Side-chain swaps in a minibinder against Cas2

The target was the CRISPR-associated endoribonuclease Cas2 from Gammaproteobacteria.

Target sequence: MSNHFIKYLVCYDICDVSRLRRVHRLIRDWGIPIQFSIFELELSACQLDHLMAELKGIINLDEDKVMFYRLSPQQERICLGCAVQTEDLLFV

Starting binder sequence: NSLLEKRKFELSMRAMDIALDIIGEEGEEIKKNNPEAYKLLVKMVMNHDEFVEDAKKLVEAFKKNGDDTKLVKDFMEVAKELIALQ

Co-folded model of the target and the binder:
């Protein structure tokens, strides 16, 4: 049985420090930090659904922002300045 | 140097993790007893524009007040290394 995983870039901007802590702790277990509030995740459909449900339970929909951007497996990344290495993306 | 910048980023993320834990676990006590440190903690985790400078000020605020919980000591160790790499 094969698992199908899709790569996402997740960016968040949380307006309350208590919610920020909860979002940060949740997201850091799922992915690799790219910048302070930006993570790269690789998720199955089931994992994405679970993560979305957890986030909806934490964030304030009126003032917080969480964005998921689907990346292709061959997505190139161009980095200026200091770059955080993922094994496959930072040296294009 | 790519390795130096990776170490700085790793330390920054560790400092961020610890700062958030301090706020969550000790925040009420720090807000009461060291309001300068509390303000810097919140600023540092909510606004990253001056992260290292805020960390430096936070270390000094903790030292001035004599704060020495395990989380504060852990933060100060990570922050001091980050500051030294600048």
């Amino acid at each position: 049985m094969s698992n199908h995983f899709i790569k996402y870039l997740v960016c968040y901007d949380i307006c309350d420090v208590s919610r920020l802590r909860r979002v940060h702790r949740l997201i850091r277990d799922w992915g690799i930090p790219i910048q302070f509030s930006i993570f790269e995740l690789e998720l199955s459909a089931c994992q994405l659904d679970h993560l979305m449900a957890e986030l909806k339970g934490i964030i304030n929909l009126d003032e917080d922002k969480v964005m998921f951007y689907r990346l292709s497996p061959q997505q190139e990344r161009i980095c200026l300045g200091c770059a955080v290495q993922t094994e496959d993306l930072l040296f294009v | 140097n790519s390795l130096l910048e990776k170490r700085k980023f790793e330390l920054s993320m560790r400092a961020m993790d610890i700062a958030l834990d301090i706020i969550g676990e000790e925040g009420e006590e720090i807000k009461k007893n060291n309001p300068e440190a509390y303000k810097l903690l919140v600023k540092m985790v909510m606004n990253h524009d001056e992260f290292v400078e805020d960390a430096k000020k936070l270390v000094e605020a903790f030292k001035k007040n004599g704060d020495d919980t395990k989380l504060v000591k852990d933060f100060m160790e990570v922050a001091k290394e980050l500051i030294a790499l600048q």

All structures and binding changes described here were computed by a model that judged predicted interfaces, and none was measured.

1. Proline in place of Asp21 and glutamate in place of Met46 gave the binder a large predicted loss against the starting design, which remained the reference. Asp21, in helix 1, had formed salt bridges with target Arg21 and Arg25, while Met46, in helix 2, had rested against target Cys15, Asp16, Val17 and Leu20. The mutant could not be placed reliably. Proline may have distorted the helix, and glutamate may have suited the partly nonpolar patch poorly.

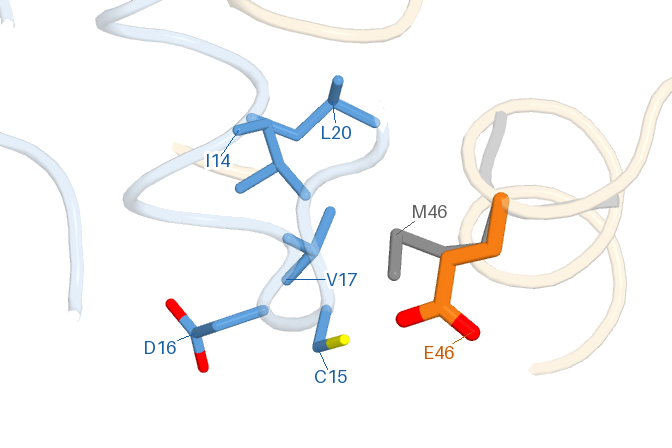
Glutamate (orange) in place of binder Met46 (gray), laid onto the earlier design's pose, with target Cys15, Asp16, Val17 and Leu20 in blue. In every panel, a dashed line is a polar contact in that particular model; a bond that most other predictions lack is treated as absent in the text.

2. A mutant with arginine in place of Lys6, valine in place of Ser12 and threonine in place of Phe51 scored below the reference. Lys6 had hydrogen-bonded to target Gln85, which arginine only grazed. Ser12 in helix 1 and Phe51 in helix 3 had both touched target Phe36, and neither replacement did so steadily. Uncovering that ring probably contributed, although the swaps were not separated.

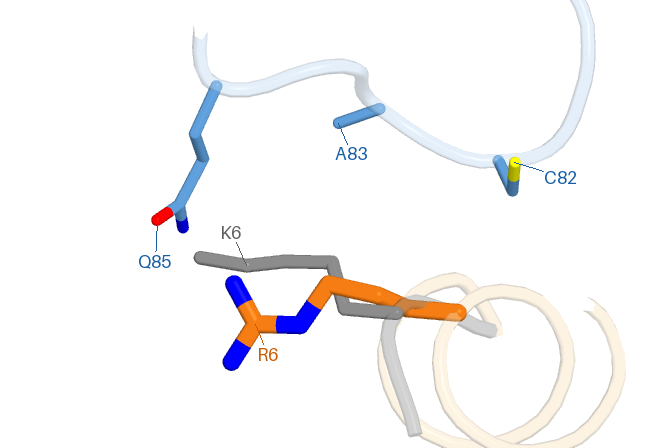
Arginine in place of binder Lys6, with target Cys82, Ala83 and Gln85.

3. Phenylalanine in place of Ile23 left predicted binding about level and was not kept. The ring, on helix 1, preserved the contact with target Val17 and also reached Ser18. However, binder Asp21 and Glu25 lost their salt bridges to target Arg21, and binder Val45 left target Leu20, perhaps cancelling any benefit.

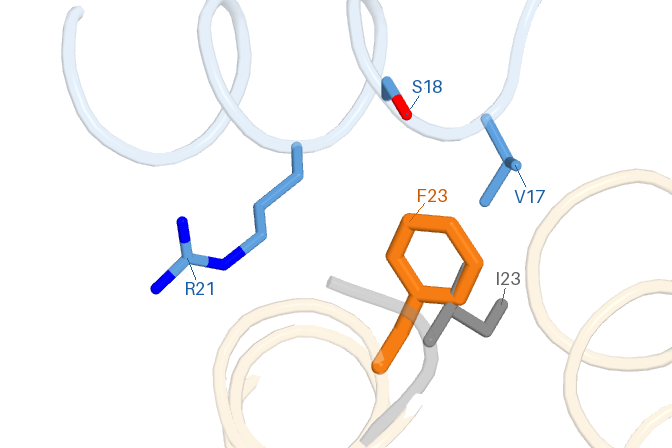
Phenylalanine in place of binder Ile23, with target Val17, Ser18 and Arg21.

4. Proline in place of His48, together with isoleucine in place of Asp67, brought a predicted gain, and this mutant became the reference. Both positions lay in loops. Proline leaned on target Phe36 as histidine had, neither residue at 67 held a lasting contact with the target, and binder Val45 lost touch with target Leu20. The contacts did not explain the gain, though proline may have stiffened its loop.

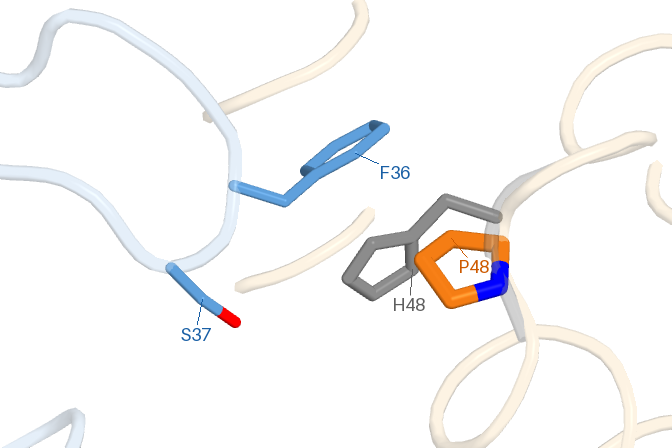
Proline in place of binder His48, with target Phe36 and Ser37.

5. With valine in place of Met16, the binder scored below the reference. This helix 1 position still met target Phe36, but binder Ser12 and Phe51 no longer did. The shorter, branched side chain seemed to support the cluster around that ring less well than flexible methionine.

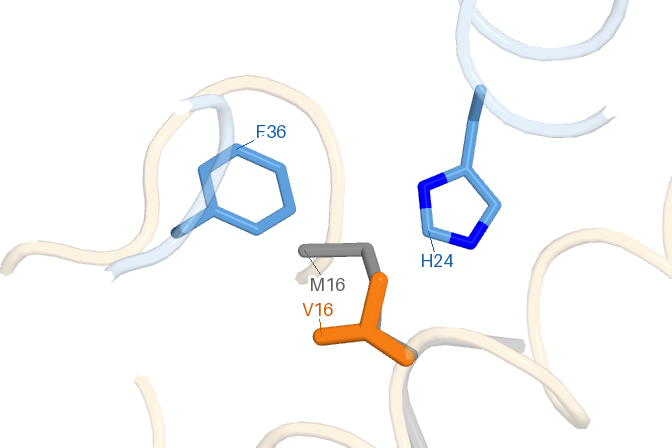
Valine in place of binder Met16, with target His24 and Phe36.

6. Tryptophan in place of Phe9 and alanine in place of Met16 produced a large predicted loss. Phe9, in helix 1, had covered target Pro33, Ile34, Gln35 and Cys82. Tryptophan kept the strand residues but lost Cys82, which also parted from binder Glu5, while binder Val45 regained target Leu20. Alanine still touched target Phe36, presumably with much less surface. Either swap could have been the costly one.

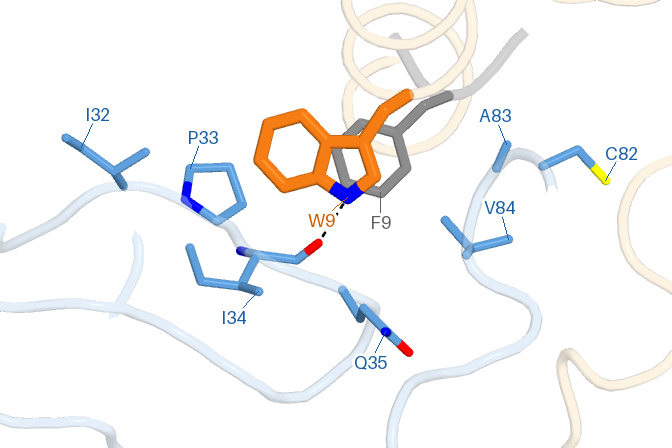
Tryptophan in place of binder Phe9, with target Pro33, Ile34, Gln35 and Cys82.

7. The mutant carrying isoleucine in place of Glu5, aspartate in place of Gly24 and methionine in place of Val45 scored far below the reference. Glu5 had lain against target Cys82, Gly24 had skimmed target Arg21, and Val45 had only brushed target Val17 and Leu20. No dependable complex emerged, so the cause remained unclear.

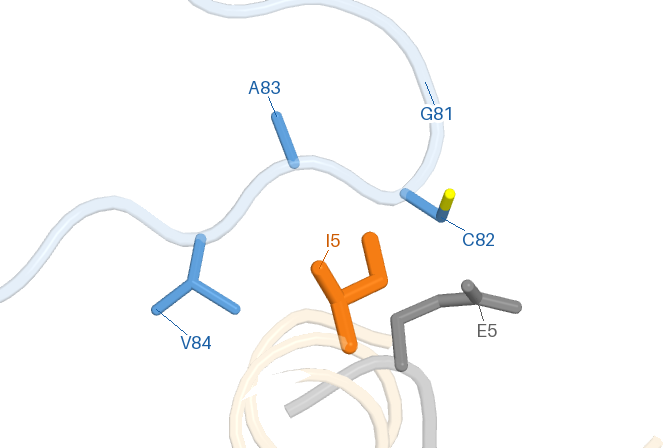
Isoleucine in place of binder Glu5, with target Cys82, Ala83 and Val84.

8. Glutamate in place of Phe9 led to a predicted loss. It gave up target Pro33 and made only glancing contact with Ile34, Gln35 and Cys82. A new contact between binder Met13 and target Gln35 did not compensate. This target strand apparently preferred a broad nonpolar face to a carboxylate, which is costly to remove from water.

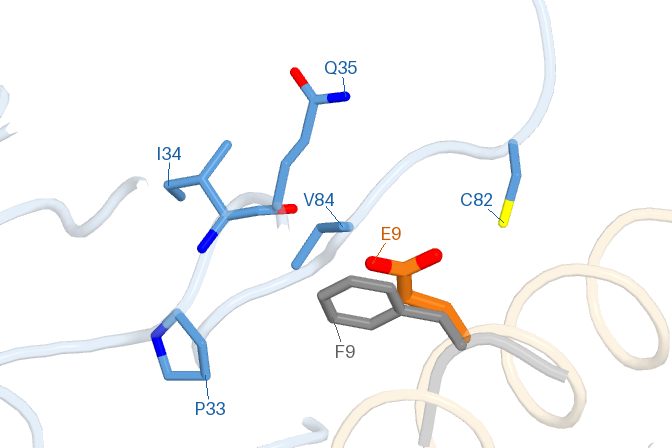
Glutamate in place of binder Phe9, with target Pro33, Ile34, Gln35 and Cys82.

9. Tyrosine in place of Met16 scored above the reference and was carried forward. Where methionine had met only target Phe36, tyrosine lay against both Phe36 and His24, and binder Val45 returned to target Leu20. The long aromatic side chain probably filled the space between the two target rings more completely.

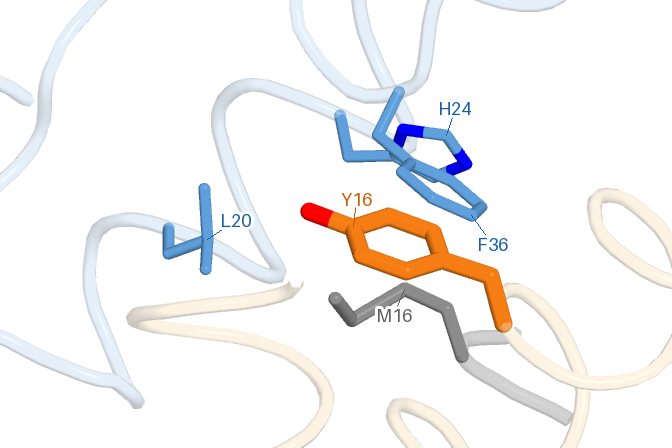
Tyrosine in place of binder Met16, with target Leu20, His24 and Phe36.

10. Methionine in place of Tyr16, combined with glutamine in place of Glu25, gave a predicted loss. Position 16 no longer reached target His24, and binder Val45 left target Leu20. Neutral glutamine could not keep the salt bridge to target Arg21, and binder Asp21 lost its bridge to that arginine too. The result agreed with the advantage of tyrosine, but left the share of the glutamine swap unknown.

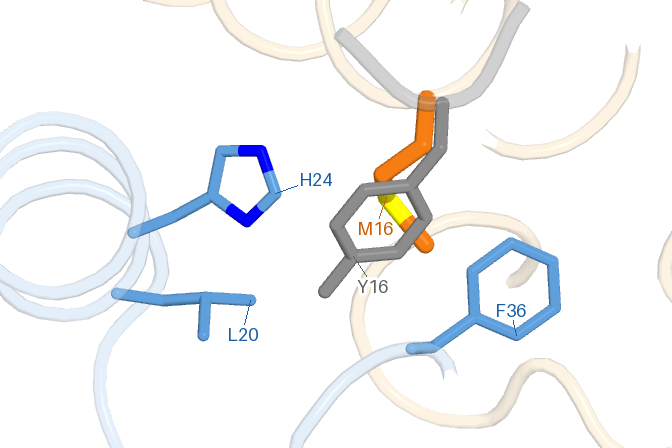
Methionine in place of binder Tyr16, with target Leu20, His24 and Phe36.

11. Alanine in place of Ser12 made no appreciable difference to predicted binding, and the reference stood. Alanine touched target Phe36 just as serine had, suggesting that the hydroxyl was dispensable. The bridge from binder Glu25 to target Arg21 and the contact of binder Val45 with target Leu20 both disappeared at no evident cost.

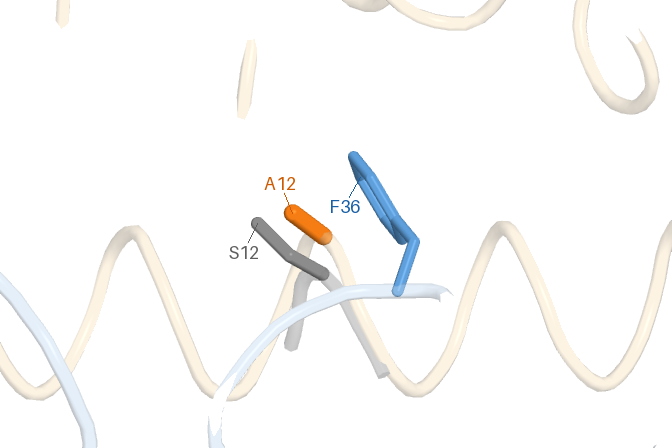
Alanine in place of binder Ser12, with target Phe36.

12. With valine in place of Glu5 and leucine in place of Tyr38, the mutant scored about even with the reference and was set aside. Valine retained the contact with target Cys82, which therefore seemed not to need a charge. Tyr38, in helix 2, had scarcely reached target Val17, so little was forfeited when leucine made no regular contact.

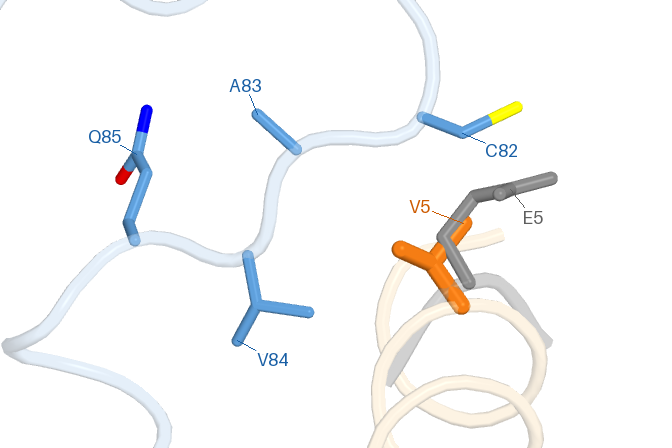
Valine in place of binder Glu5, with target Cys82, Ala83 and Val84.

13. Arginine in place of Tyr16 and serine in place of Leu20 caused a large predicted loss. Binder Leu20, in helix 1, had nestled among target Leu20, Arg21 and His24, with a backbone hydrogen bond to Arg21, while Tyr16 had spanned target His24 and Phe36. The mutant's position on the target was uncertain. Serine probably left a gap, and arginine brought positive charge toward an already basic target helix.

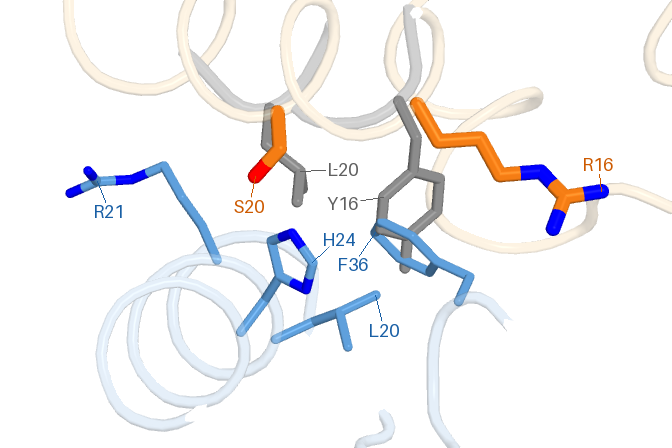
Arginine in place of binder Tyr16 and serine in place of binder Leu20, with target Leu20, Arg21, His24 and Phe36.

14. Alanine in place of Met46 scored below the reference. Methionine had stretched across target Cys15, Asp16, Val17 and Leu20, whereas alanine just brushed the last of these. Because this swap came alone, it pointed directly to the value of a long nonpolar side chain where the target's loop met its helix.

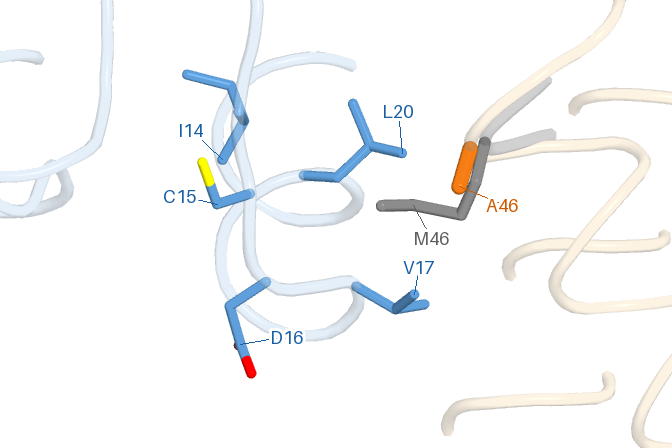
Alanine in place of binder Met46, with target Cys15, Asp16, Val17 and Leu20.

15. Isoleucine in place of Tyr16 and glutamate in place of Gly24 put the mutant far below the reference. Isoleucine kept target Phe36 but missed His24. The new glutamate lay along target Arg21 and formed a salt bridge with it, yet that arginine lost its bridge to binder Glu25 and its backbone hydrogen bond with binder Leu20. The added ion pair may simply have displaced existing interactions.

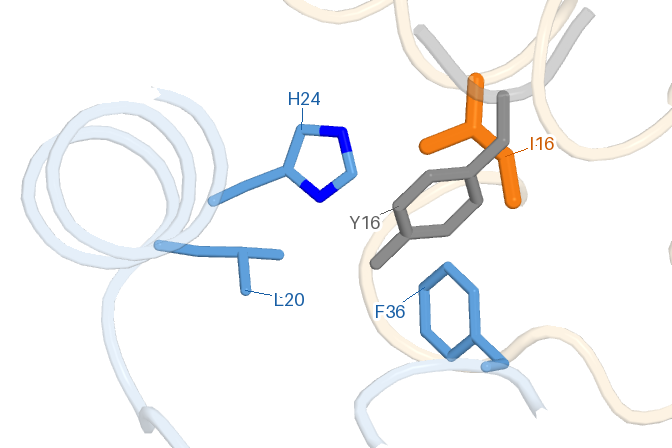
Isoleucine in place of binder Tyr16, with target Leu20, His24 and Phe36.

16. Serine in place of Asn1, glutamate in place of Asp17 and leucine in place of Val45 yielded a predicted gain, and all three entered the reference. Glu17, in helix 1, preserved the hydrogen bond to target His24 and the salt bridge to Arg28, and its longer chain also rested on His24. Position 45 shifted from target Leu20 to Val17, position 1 still had no stable target contact, and binder Glu25 lost its bridge to target Arg21. Closer packing at 17 or 45 was plausible, but neither swap was tested alone.

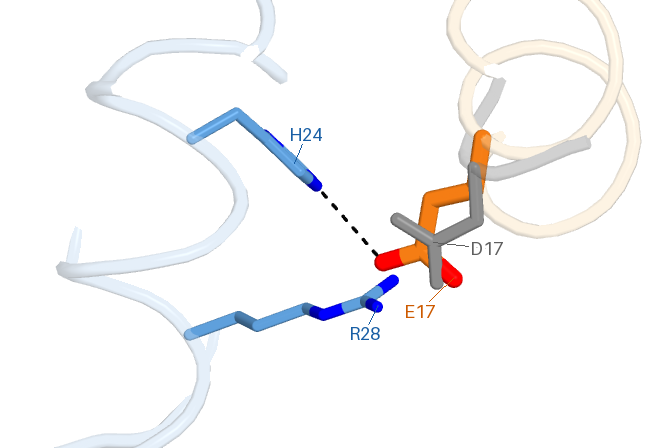
Glutamate in place of binder Asp17, with target His24 and Arg28.

17. For lysine in place of Glu17 with histidine in place of Gly24, the predicted loss was large. The model found no convincing arrangement of the complex. Lysine reversed the charge of a residue that had engaged target His24 and Arg28, making repulsion likely, and histidine may have crowded target Arg21, which glycine had only skimmed.

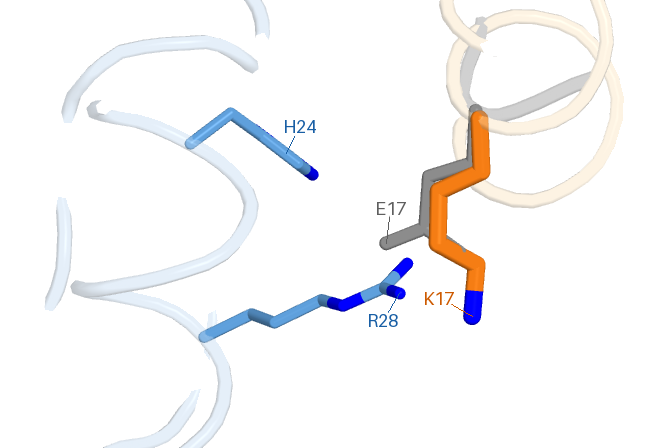
Lysine in place of binder Glu17, laid onto the earlier design's pose, with target His24 and Arg28.

18. Arginine in place of Tyr16 and tryptophan in place of Pro48 scored far below the reference. Arginine touched target Phe36 and hydrogen-bonded to its backbone and to Ser37, but lost His24. Tryptophan did not maintain proline's contact with target Phe36. Binder Met46 withdrew from target Asp16 and Leu20, although binder Glu25 recovered its bridge to target Arg21. The new polar links apparently could not replace the lost packing.

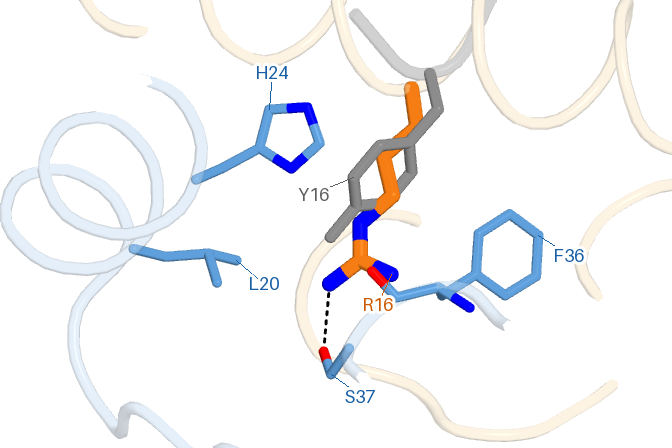
Arginine in place of binder Tyr16, with target His24, Phe36 and Ser37.

19. Tyrosine in place of Phe9, aspartate in place of Leu20 and tryptophan in place of Gly24 resulted in a large predicted loss. Phe9 had covered target Pro33, Ile34, Gln35 and Val84, but the mutant had no trustworthy placement for comparison. Burying aspartate beside target Leu20, or forcing tryptophan against target Arg21, could each have been responsible. The effect of tyrosine could not be judged.

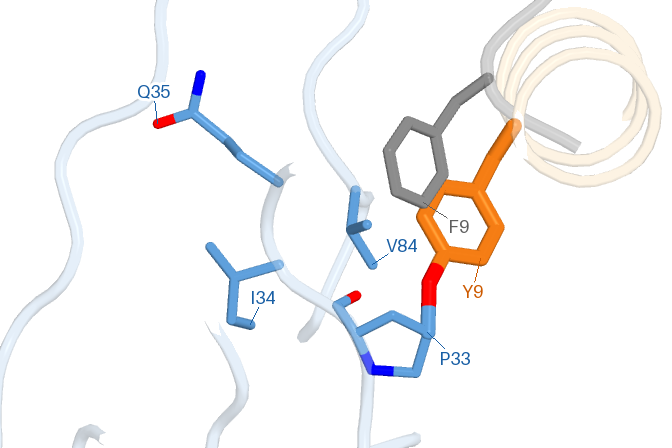
Tyrosine in place of binder Phe9, with target Pro33, Ile34, Gln35 and Val84.

The best design overall was mutant 16, which scored far above the start and had a confidently predicted interface. It carried Ser1, Tyr16, Glu17, Leu45, Pro48 and Ile67 as its accumulated swaps.

Final binder sequence: SSLLEKRKFELSMRAYEIALDIIGEEGEEIKKNNPEAYKLLVKMLMNPDEFVEDAKKLVEAFKKNGIDTKLVKDFMEVAKELIALQ

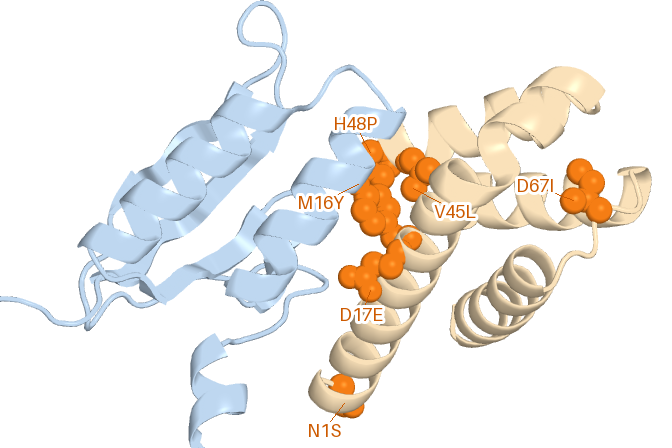
The whole final complex, with the target pale blue, the binder pale orange and the side chains that differ from the start as orange spheres.

The predictions favored a binder that enclosed target Phe36, using Met13, Tyr16, Pro48, Phe51 and a small residue, serine or alanine, at 12. Tyrosine, which also reached target His24, was the best residue tried at 16. Around this cluster they favored nonpolar packing: phenylalanine at 9 on the target strand, leucine at 20 against the target helix, and methionine at 46, joined by binder Ile23 and Leu45 around target Val17. Acidic residues at binder 17 and 21 complemented target Arg28, Arg21 and Arg25, whereas the bridge from binder Glu25 appeared expendable.

The predictions disfavored glutamate at binder position 9, valine at 16 and alanine at 46, each tested alone. Combined swaps also argued, less directly, against arginine or other short side chains at 16, positive charge at 17, polar residues at 20, proline at 21 and anything larger than glycine at 24. Extra hydrogen bonds or salt bridges did not rescue mutants that gave up packing around target His24 and Phe36.